# Replacing Side Chains in a Nanobody Loop Interface: A Stress-Response A/B Barrel Domain as Target

The surface covered here is a helix face beside the edge of a β-sheet. Oily side chains from both elements form a shallow greasy patch, ringed by histidines, lysines, an acidic residue and exposed backbone. It belongs to a stress-response A/B barrel domain-containing protein from Faecalibaculum, and the binder is a nanobody, a single antibody domain that makes its contacts through three loops, CDR1 to CDR3. Structures and outcomes alike are computed; no effect described here has been tested at the bench.

Target sequence: MTHIVFFELKDPTPENREALVKILQKLNTEDVPMAQSFECGADILGSDRSLDAALVVKLPADQLEAYANDPYHCRIKTEMAPLLQRSMTVDFD

Starting nanobody sequence: QVQLVESGGGLVQAGGSLRLSCAASGRTSSIYDVGWFRQAPGKEREFVAAIIWLGSTTYYADSVKGRFTISRDNAKNTVYLQMNSLKPEDTAVYYCAADTDEYGPLSVTGRADYWGQGTQVTVSS

Co-folded model of the target and the binder:
Amino acid sequence: MTHIVFFELKDPTPENREALVKILQKLNTEDVPMAQSFECGADILGSDRSLDAALVVKLPADQLEAYANDPYHCRIKTEMAPLLQRSMTVDFD
Amino acid sequence: QVQLVESGGGLVQAGGSLRLSCAASGRTSSIYDVGWFRQAPGKEREFVAAIIWLGSTTYYADSVKGRFTISRDNAKNTVYLQMNSLKPEDTAVYYCAADTDEYGPLSVTGRADYWGQGTQVTVSS
Repeated sequence: MTHIVFFELKDPTPENREALVKILQKLNTEDVPMAQSFECGADILGSDRSLDAALVVKLPADQLEAYANDPYHCRIKTEMAPLLQRSMTVDFD
Repeated sequence: QVQLVESGGGLVQAGGSLRLSCAASGRTSSIYDVGWFRQAPGKEREFVAAIIWLGSTTYYADSVKGRFTISRDNAKNTVYLQMNSLKPEDTAVYYCAADTDEYGPLSVTGRADYWGQGTQVTVSS
């Protein structure tokens, strides 16, 4: 399945978008072994309809609970949370 | 909508124990984590403990580590806070809180989408 996360920063500056993406780039398939791939990036358009960044994860659907509770993944979530206003998700096969 | 109902508060002597319950109802499939906050008179609401709704990952405030245990029973849509070795400074209204944001854990943000009405815990010396 594909798990997509959209991020909204509390303070959407170029510096804070860069800080968020640096944290997201720590996610990798060796430390989070149920994940098949990670891709992330900051928004480049900056329109009124744009969010700040996104994360794309591919993983087996039956591994979502394990992914949510993975210690490395949980540490990354804790590290980035102070920057975030909210996140939203889309999930598809 | 999610509704949260706390129970199990009361009066207890220092060194005693209480178990708080938080029953969730409504669209509980949208919950990411559930936790407990507390507020003593004249103080800011503070984080106590949280658990990821679909798992066993838990977080604790330093002031309660080793004394409090958070757990869940998903068959009953209920989260428990077992409070042992209670101290007078644990006296507060305890609020259950639930959040739907995967990347906004209660332990860090202090923000929640849903709050219970609170249950009073009073620890006498």

Residues are numbered sequentially along each chain, not by an antibody scheme. On the target, the helices supply Glu65, Asn69, His73, Lys77, Met80 and Ala81, among others; the strands supply His3, Val5, Phe7 and Ser87; Lys10 and Leu84 lie in loops. In the starting model, binder CDR3 covers most of this ground. Tyr103 lies over the greasy patch, Asp101 hydrogen-bonds to target Ser87, and Glu102 to target His3. CDR2 runs along target Asn69, largely through hydrogen bonds from its own backbone, while CDR1 contributes Tyr32.

Each step makes one replacement in the template, the best design so far. A variant predicted to be better becomes the next template; otherwise the template stays.

## Step 1: p.Tyr32Leu

This replacement in CDR1 exchanges an aromatic side chain bearing a hydroxyl for a purely oily one. The variant is a poorer predicted binder, and the template is kept. In the template, Tyr32 hydrogen-bonds to target Lys77. Leucine has no polar group with which to do so, which probably accounts for some of the loss. The model gives no reliable placement for Leu32, so any new contacts cannot be read.

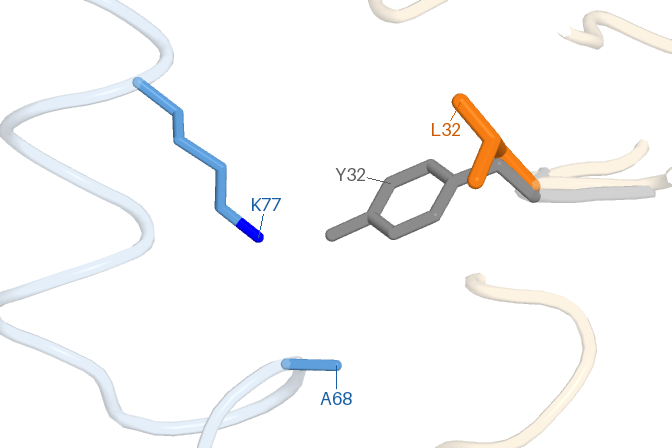
p.Tyr32Leu, with the old side chain in gray, the new one in orange and target residues Ala68 and Lys77 in blue; the variant is laid onto the earlier design's pose. In every panel, a dashed line is a polar contact in that particular model; the description keeps to bonds found in a majority of the models.

## Step 2: p.Tyr103Val

In the middle of CDR3, a large aromatic residue gives way to a small branched one. Again the result is a poorer predicted binder, so the template does not change. Tyr103 of the template lies against Val5, Phe7, Lys77, Met80 and Ser87 of the target and hydrogen-bonds to His73. Valine is oily too, but it is probably too small to span that area, and it cannot replace the hydrogen bond. Its own position is not predicted with confidence.

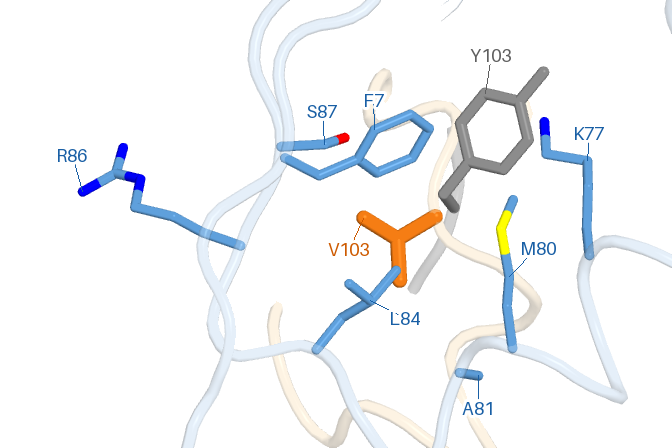
p.Tyr103Val, shown with target residues Phe7, Lys77, Met80, Ala81, Leu84, Arg86 and Ser87.

## Step 3: p.Pro105Val

Still in CDR3, a rigid ring is replaced by a branched side chain of similar size. The variant is a better predicted binder and becomes the template. Pro105 rests on target Ala81 alone, whereas Val105 touches both Ala81 and the neighboring Lys77. The likely reason is this added contact, with the oily part of the lysine chain available to meet valine.

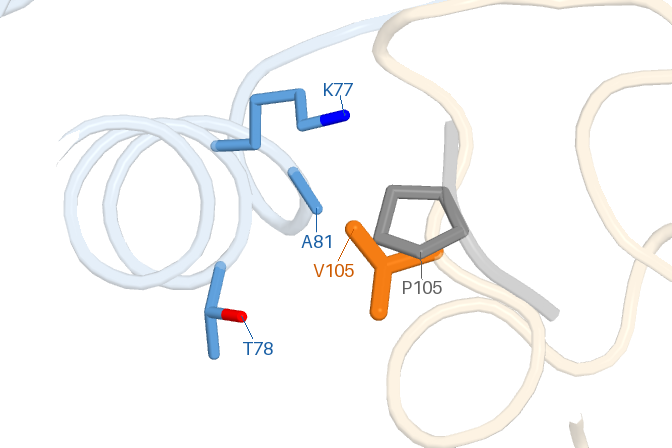
p.Pro105Val, shown with target residues Lys77, Thr78 and Ala81.

## Step 4: p.Arg111Gln

Toward the end of CDR3, a long positive side chain becomes a shorter neutral one. As a predicted binder the variant is about equal to the template, which is retained. Arg111 hydrogen-bonds through its side chain to the backbone of target Leu84, but it also sits near Lys10, another positive charge. Gln111 makes no steady contact with the target. A plausible reading is that the lost hydrogen bond and the relieved repulsion roughly cancel.

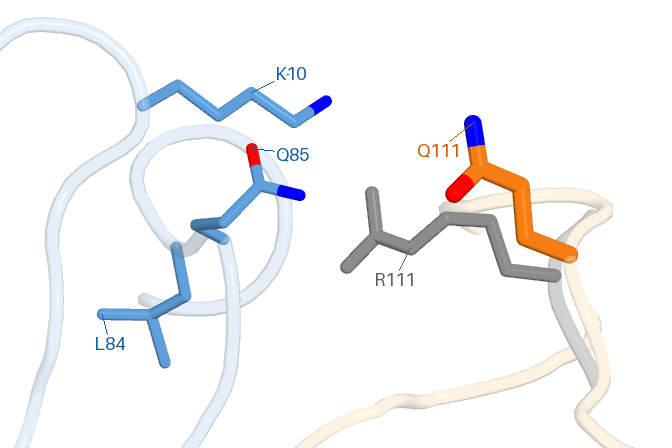
p.Arg111Gln, shown with target residues Lys10, Leu84 and Gln85.

## Step 5: p.Leu54Arg

In CDR2, an oily side chain is exchanged for a long, positively charged one. This gives a better predicted binder, which is carried forward as the template. The listed contacts are the same before and after: residue 54 lies against target Glu65, and its backbone hydrogen-bonds to Asn69. Opposite charges attract, so arginine near glutamate offers a possible reason, though the model shows no distinct salt bridge at this step.

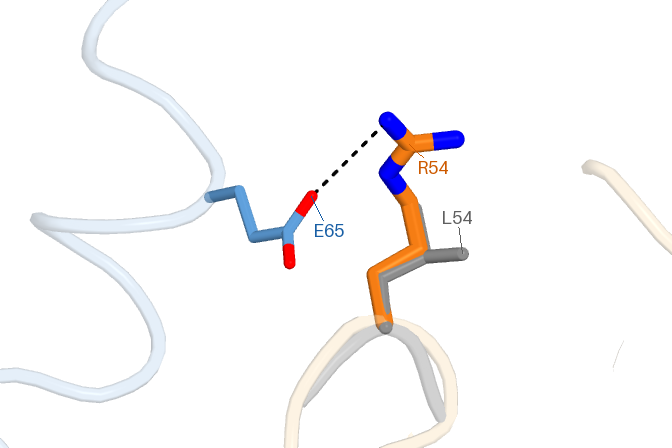
p.Leu54Arg, shown with target residue Glu65.

## Step 6: p.Thr109Arg

This CDR3 replacement puts a long, positive side chain where a small polar one stood. The outcome is a poorer predicted binder, and the template stands. Thr109 only grazes target Ala81. Arg109 reaches further: it lies against Ala81 and its side chain hydrogen-bonds to the backbone of Gln85. It also comes close to Lys10, and repulsion between the two positive charges may outweigh the new contacts. More contact, then, does not by itself mean a better prediction.

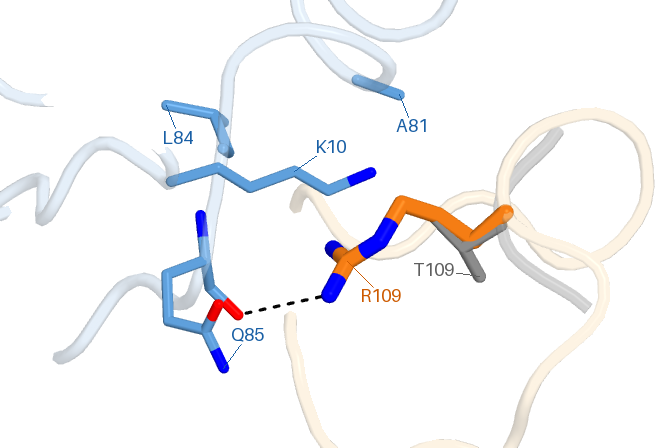
p.Thr109Arg, shown with target residues Lys10, Ala81, Leu84 and Gln85.

## Step 7: p.Val108Leu

One CDR3 residue is lengthened by a single carbon, and its oily character is unchanged. Small as the replacement is, the variant is a far poorer predicted binder and is set aside. Val108 nestles against target Ala81 and Pro82; Leu108 leaves both and meets Thr78 instead. The longer side chain probably does not fit where valine did, so an oily contact is traded for one with a more polar residue.

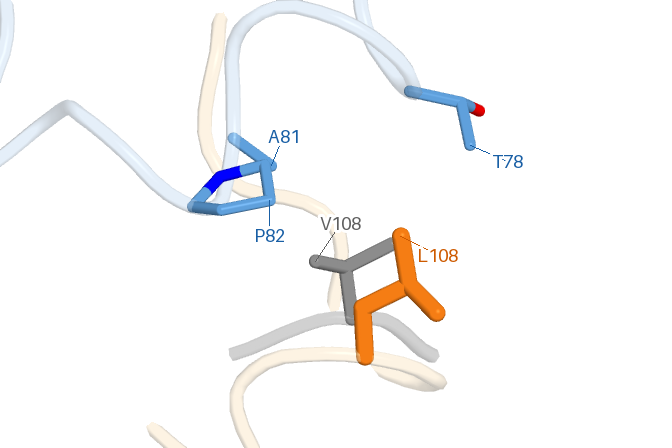
p.Val108Leu, shown with target residues Thr78, Ala81 and Pro82.

## Step 8: p.Glu102Gly

Here an acidic CDR3 residue is cut back to glycine, which has no side chain beyond a hydrogen atom. The variant is a far poorer predicted binder, leaving the template as it was. Glu102 hydrogen-bonds to His3 on a target strand, and glycine has no side chain with which to do the same. That loss is the simplest explanation, although the variant's loop is not placed reliably enough to show what else changes.

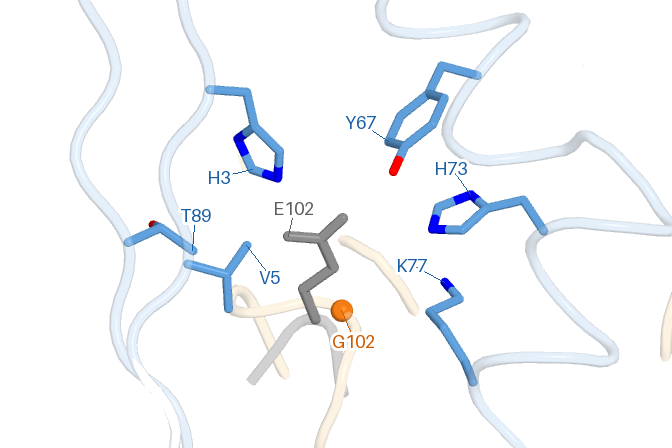
p.Glu102Gly, shown with target residues His3, Val5, Tyr67, His73, Lys77 and Thr89.

## Step 9: p.Gly55Glu

In CDR2, next to Arg54, glycine is replaced by a negatively charged residue. A far poorer predicted binder results, and the template remains in place. Gly55 lightly touches target Glu65 and Asn69, so it lies close to the surface with little bulk of its own. Glutamate brings a negative charge near that of Glu65, and repulsion is a likely part of the cost. The model does not settle on a position for the new side chain.

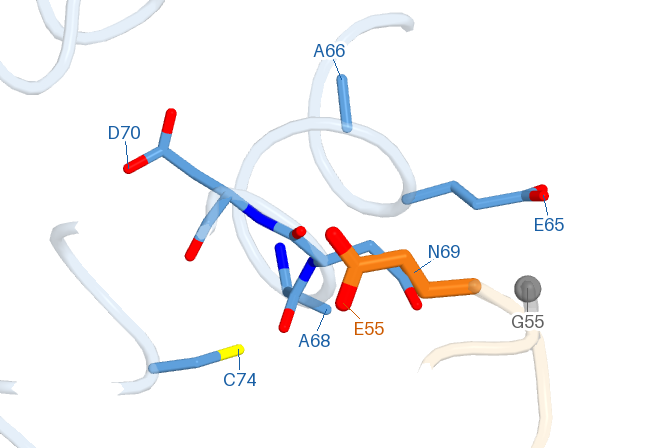
p.Gly55Glu, shown with target residues Glu65, Ala66, Ala68, Asn69, Asp70 and Cys74; the variant is laid onto the earlier design's pose.

## Step 10: p.Val105Ile

This replacement returns to CDR3 residue 105, adding one carbon to the valine introduced earlier. The variant is a far poorer predicted binder, and Val105 stays in the template. Both side chains touch the same target residues, Lys77 and Ala81, so the contacts do not explain the drop. Isoleucine's extra bulk may be hard to accommodate, but that remains a guess.

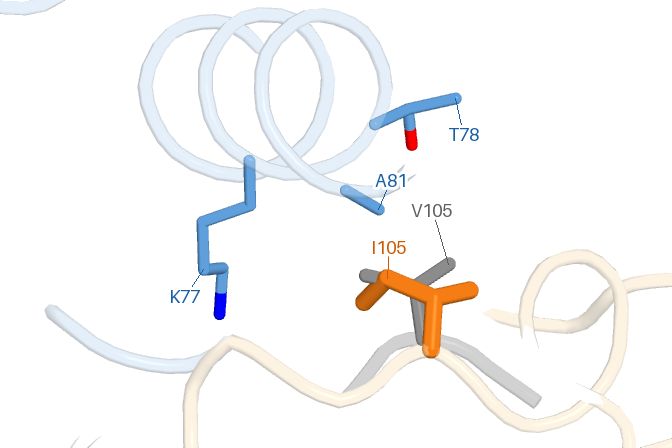
p.Val105Ile, shown with target residues Lys77, Thr78 and Ala81.

## Step 11: p.Asp33Tyr

Beside Tyr32 in CDR1, a small acidic residue is replaced by a large aromatic one. The variant is a far better predicted binder and becomes the new template. Asp33 has no steady contact with the target, and Tyr33 does little more than brush Lys77. Elsewhere, binder Tyr103 gives up its contact with target Ser87. Such small changes do not account for so large an effect, and its cause stays open.

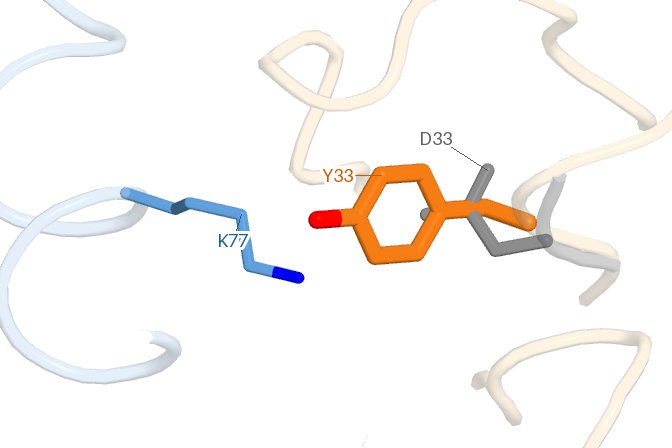
p.Asp33Tyr, shown with target residue Lys77.

## Step 12: p.Tyr103Thr

The central CDR3 tyrosine is now replaced by a small side chain that keeps a hydroxyl but loses the ring. This is a far poorer predicted binder, and the template is unchanged. In the current template, Tyr103 covers target Val5, Phe7, Lys77, Met80 and Leu84. Threonine offers much less oily surface to cover them, which is the probable reason for the fall. The model finds no dependable position for it.

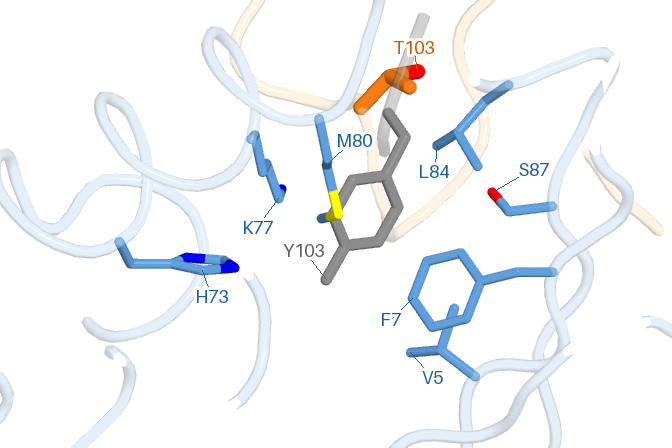
p.Tyr103Thr, shown with target residues Val5, Phe7, His73, Lys77, Met80, Leu84 and Ser87.

## Step 13: p.Arg54Leu

This replacement reverses the earlier one in CDR2, now with Tyr33 and Val105 in place. The variant and the template are about equal as predicted binders, and the template keeps Arg54. Arg54 now forms a salt bridge with target Glu65 as well as lying against it. Leu54 loses both contacts but keeps its backbone hydrogen bond to Asn69, while the side chain of binder Thr57 gains one to the backbone of Asn69. That gain may offset the lost charge pairing. The advantage of arginine seen earlier therefore seems to depend on the rest of the design.

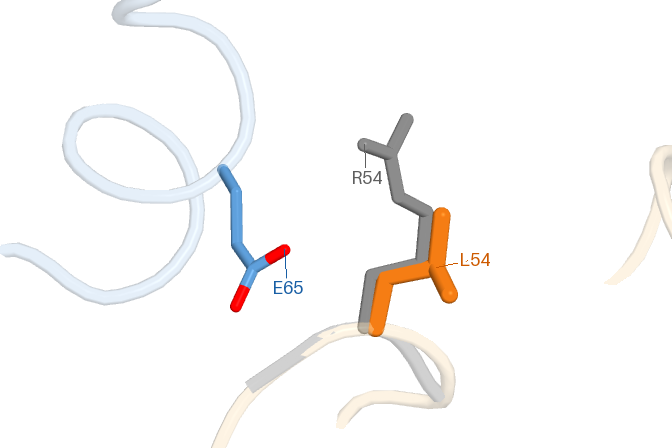
p.Arg54Leu, shown with target residue Glu65.

## Step 14: p.Val105Leu

At CDR3 residue 105, valine is exchanged for leucine, which is longer and branches further out. The variant is a poorer predicted binder, so Val105 is retained. Valine touches target Lys77 and Ala81; leucine loses both and lies against Thr78. As a likely reason, the longer side chain cannot settle in valine's place and ends up beside a more polar neighbor.

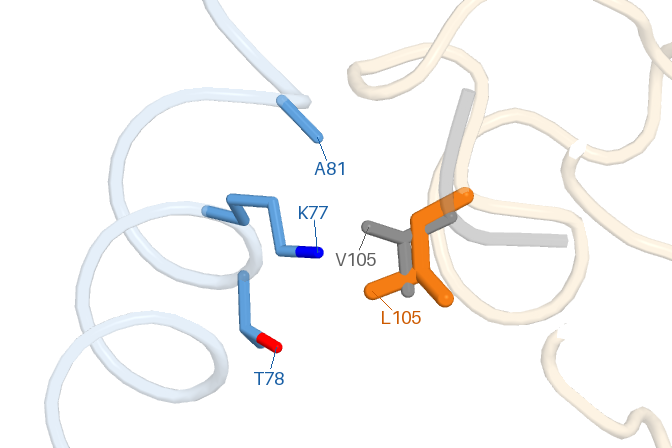
p.Val105Leu, shown with target residues Lys77, Thr78 and Ala81.

## Step 15: p.Tyr103Gly

Here the central tyrosine of CDR3 loses its whole side chain. The result is a far poorer predicted binder, and the template holds. With glycine, nothing remains at this position to cover target Val5, Phe7, Lys77, Met80 and Leu84, and the greasy patch is probably left exposed. The loop's new position is not predicted with confidence.

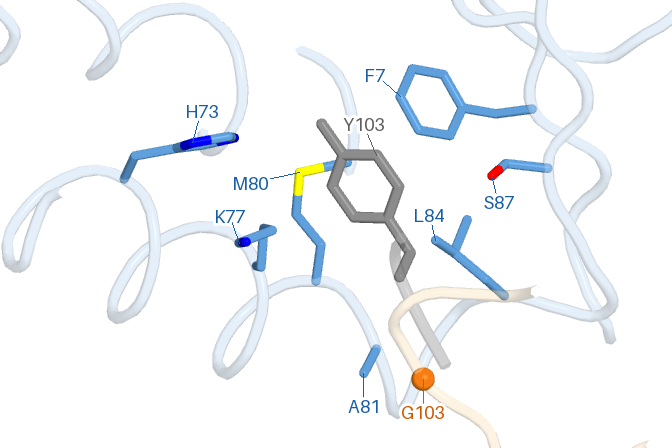
p.Tyr103Gly, shown with target residues Phe7, His73, Lys77, Met80, Ala81, Leu84 and Ser87; the variant is laid onto the earlier design's pose.

## Step 16: p.Arg111Lys

Late in CDR3, one positive side chain replaces another. The two designs are about equal as predicted binders, and the template keeps Arg111. Arginine's side chain hydrogen-bonds to the backbone of target Leu84 while lying near Lys10. Lysine merely grazes Gln85. The hydrogen bond thus appears to add little overall, perhaps because arginine's nearness to Lys10 carries a cost.

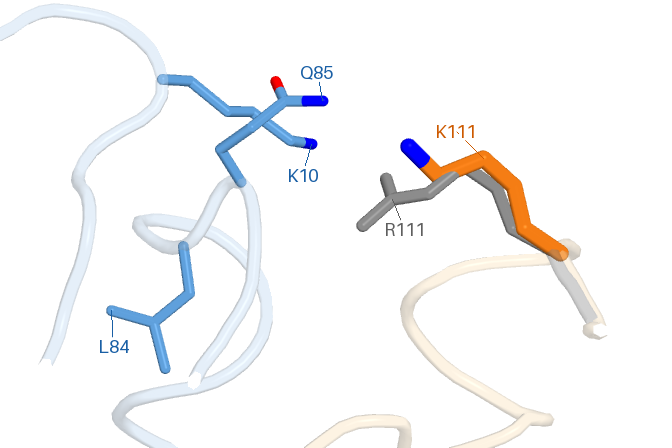
p.Arg111Lys, shown with target residues Lys10, Leu84 and Gln85.

## The design after the last step

The best design is the template that stands after step 16. It carries three replacements, p.Asp33Tyr, p.Leu54Arg and p.Pro105Val, and is a far better predicted binder than the starting nanobody. Its interface is modelled with confidence.

Final nanobody sequence: QVQLVESGGGLVQAGGSLRLSCAASGRTSSIYYVGWFRQAPGKEREFVAAIIWRGSTTYYADSVKGRFTISRDNAKNTVYLQMNSLKPEDTAVYYCAADTDEYGVLSVTGRADYWGQGTQVTVSS

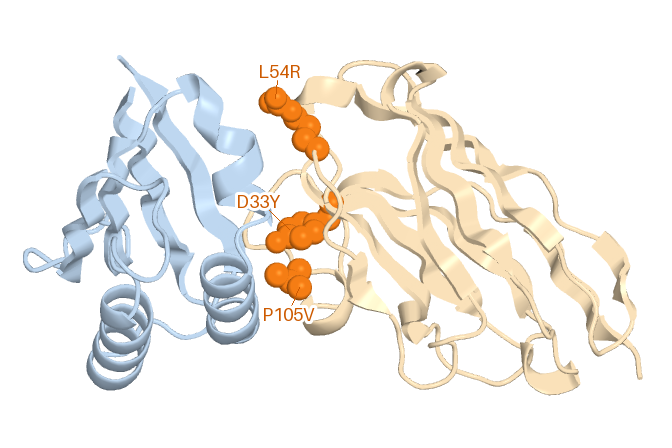
The whole final complex, with the target in pale blue, the binder in pale orange, and the side chains that differ from the start, Tyr33, Arg54 and Val105, as orange spheres.

## What this target wants from a binder

The predictions favor a large aromatic side chain at the center of CDR3. Tyr103 covers the greasy patch formed by target Val5, Phe7, Met80 and Leu84, and valine, threonine and glycine all fare worse there. Around it, polar partners matter: Glu102 for target His3 and Tyr32 for target Lys77, though each was tested with only one alternative. Asp101, which hydrogen-bonds to target Ser87, was never varied, so its importance is only suggested by the model.

Along the helix, near target Lys77, Ala81 and Pro82, the predictions favor compact, oily side chains. Valine does better at residue 105 than proline, isoleucine or leucine, and better at 108 than leucine. Extra length is best avoided at both.

At the edges, charge deserves care. A negative side chain at residue 55 faces target Glu65 and is disfavored; an added positive one at 109 nears target Lys10 and is disfavored too. Residue 111 is tolerant, with arginine, glutamine and lysine about equal. Arginine at 54 suits Glu65 on paper, but its benefit appears in one template and vanishes in another. Tyrosine at 33 brings a large predicted gain that its faint contact with Lys77 cannot explain, so it is a result to keep, not yet a rule to generalize.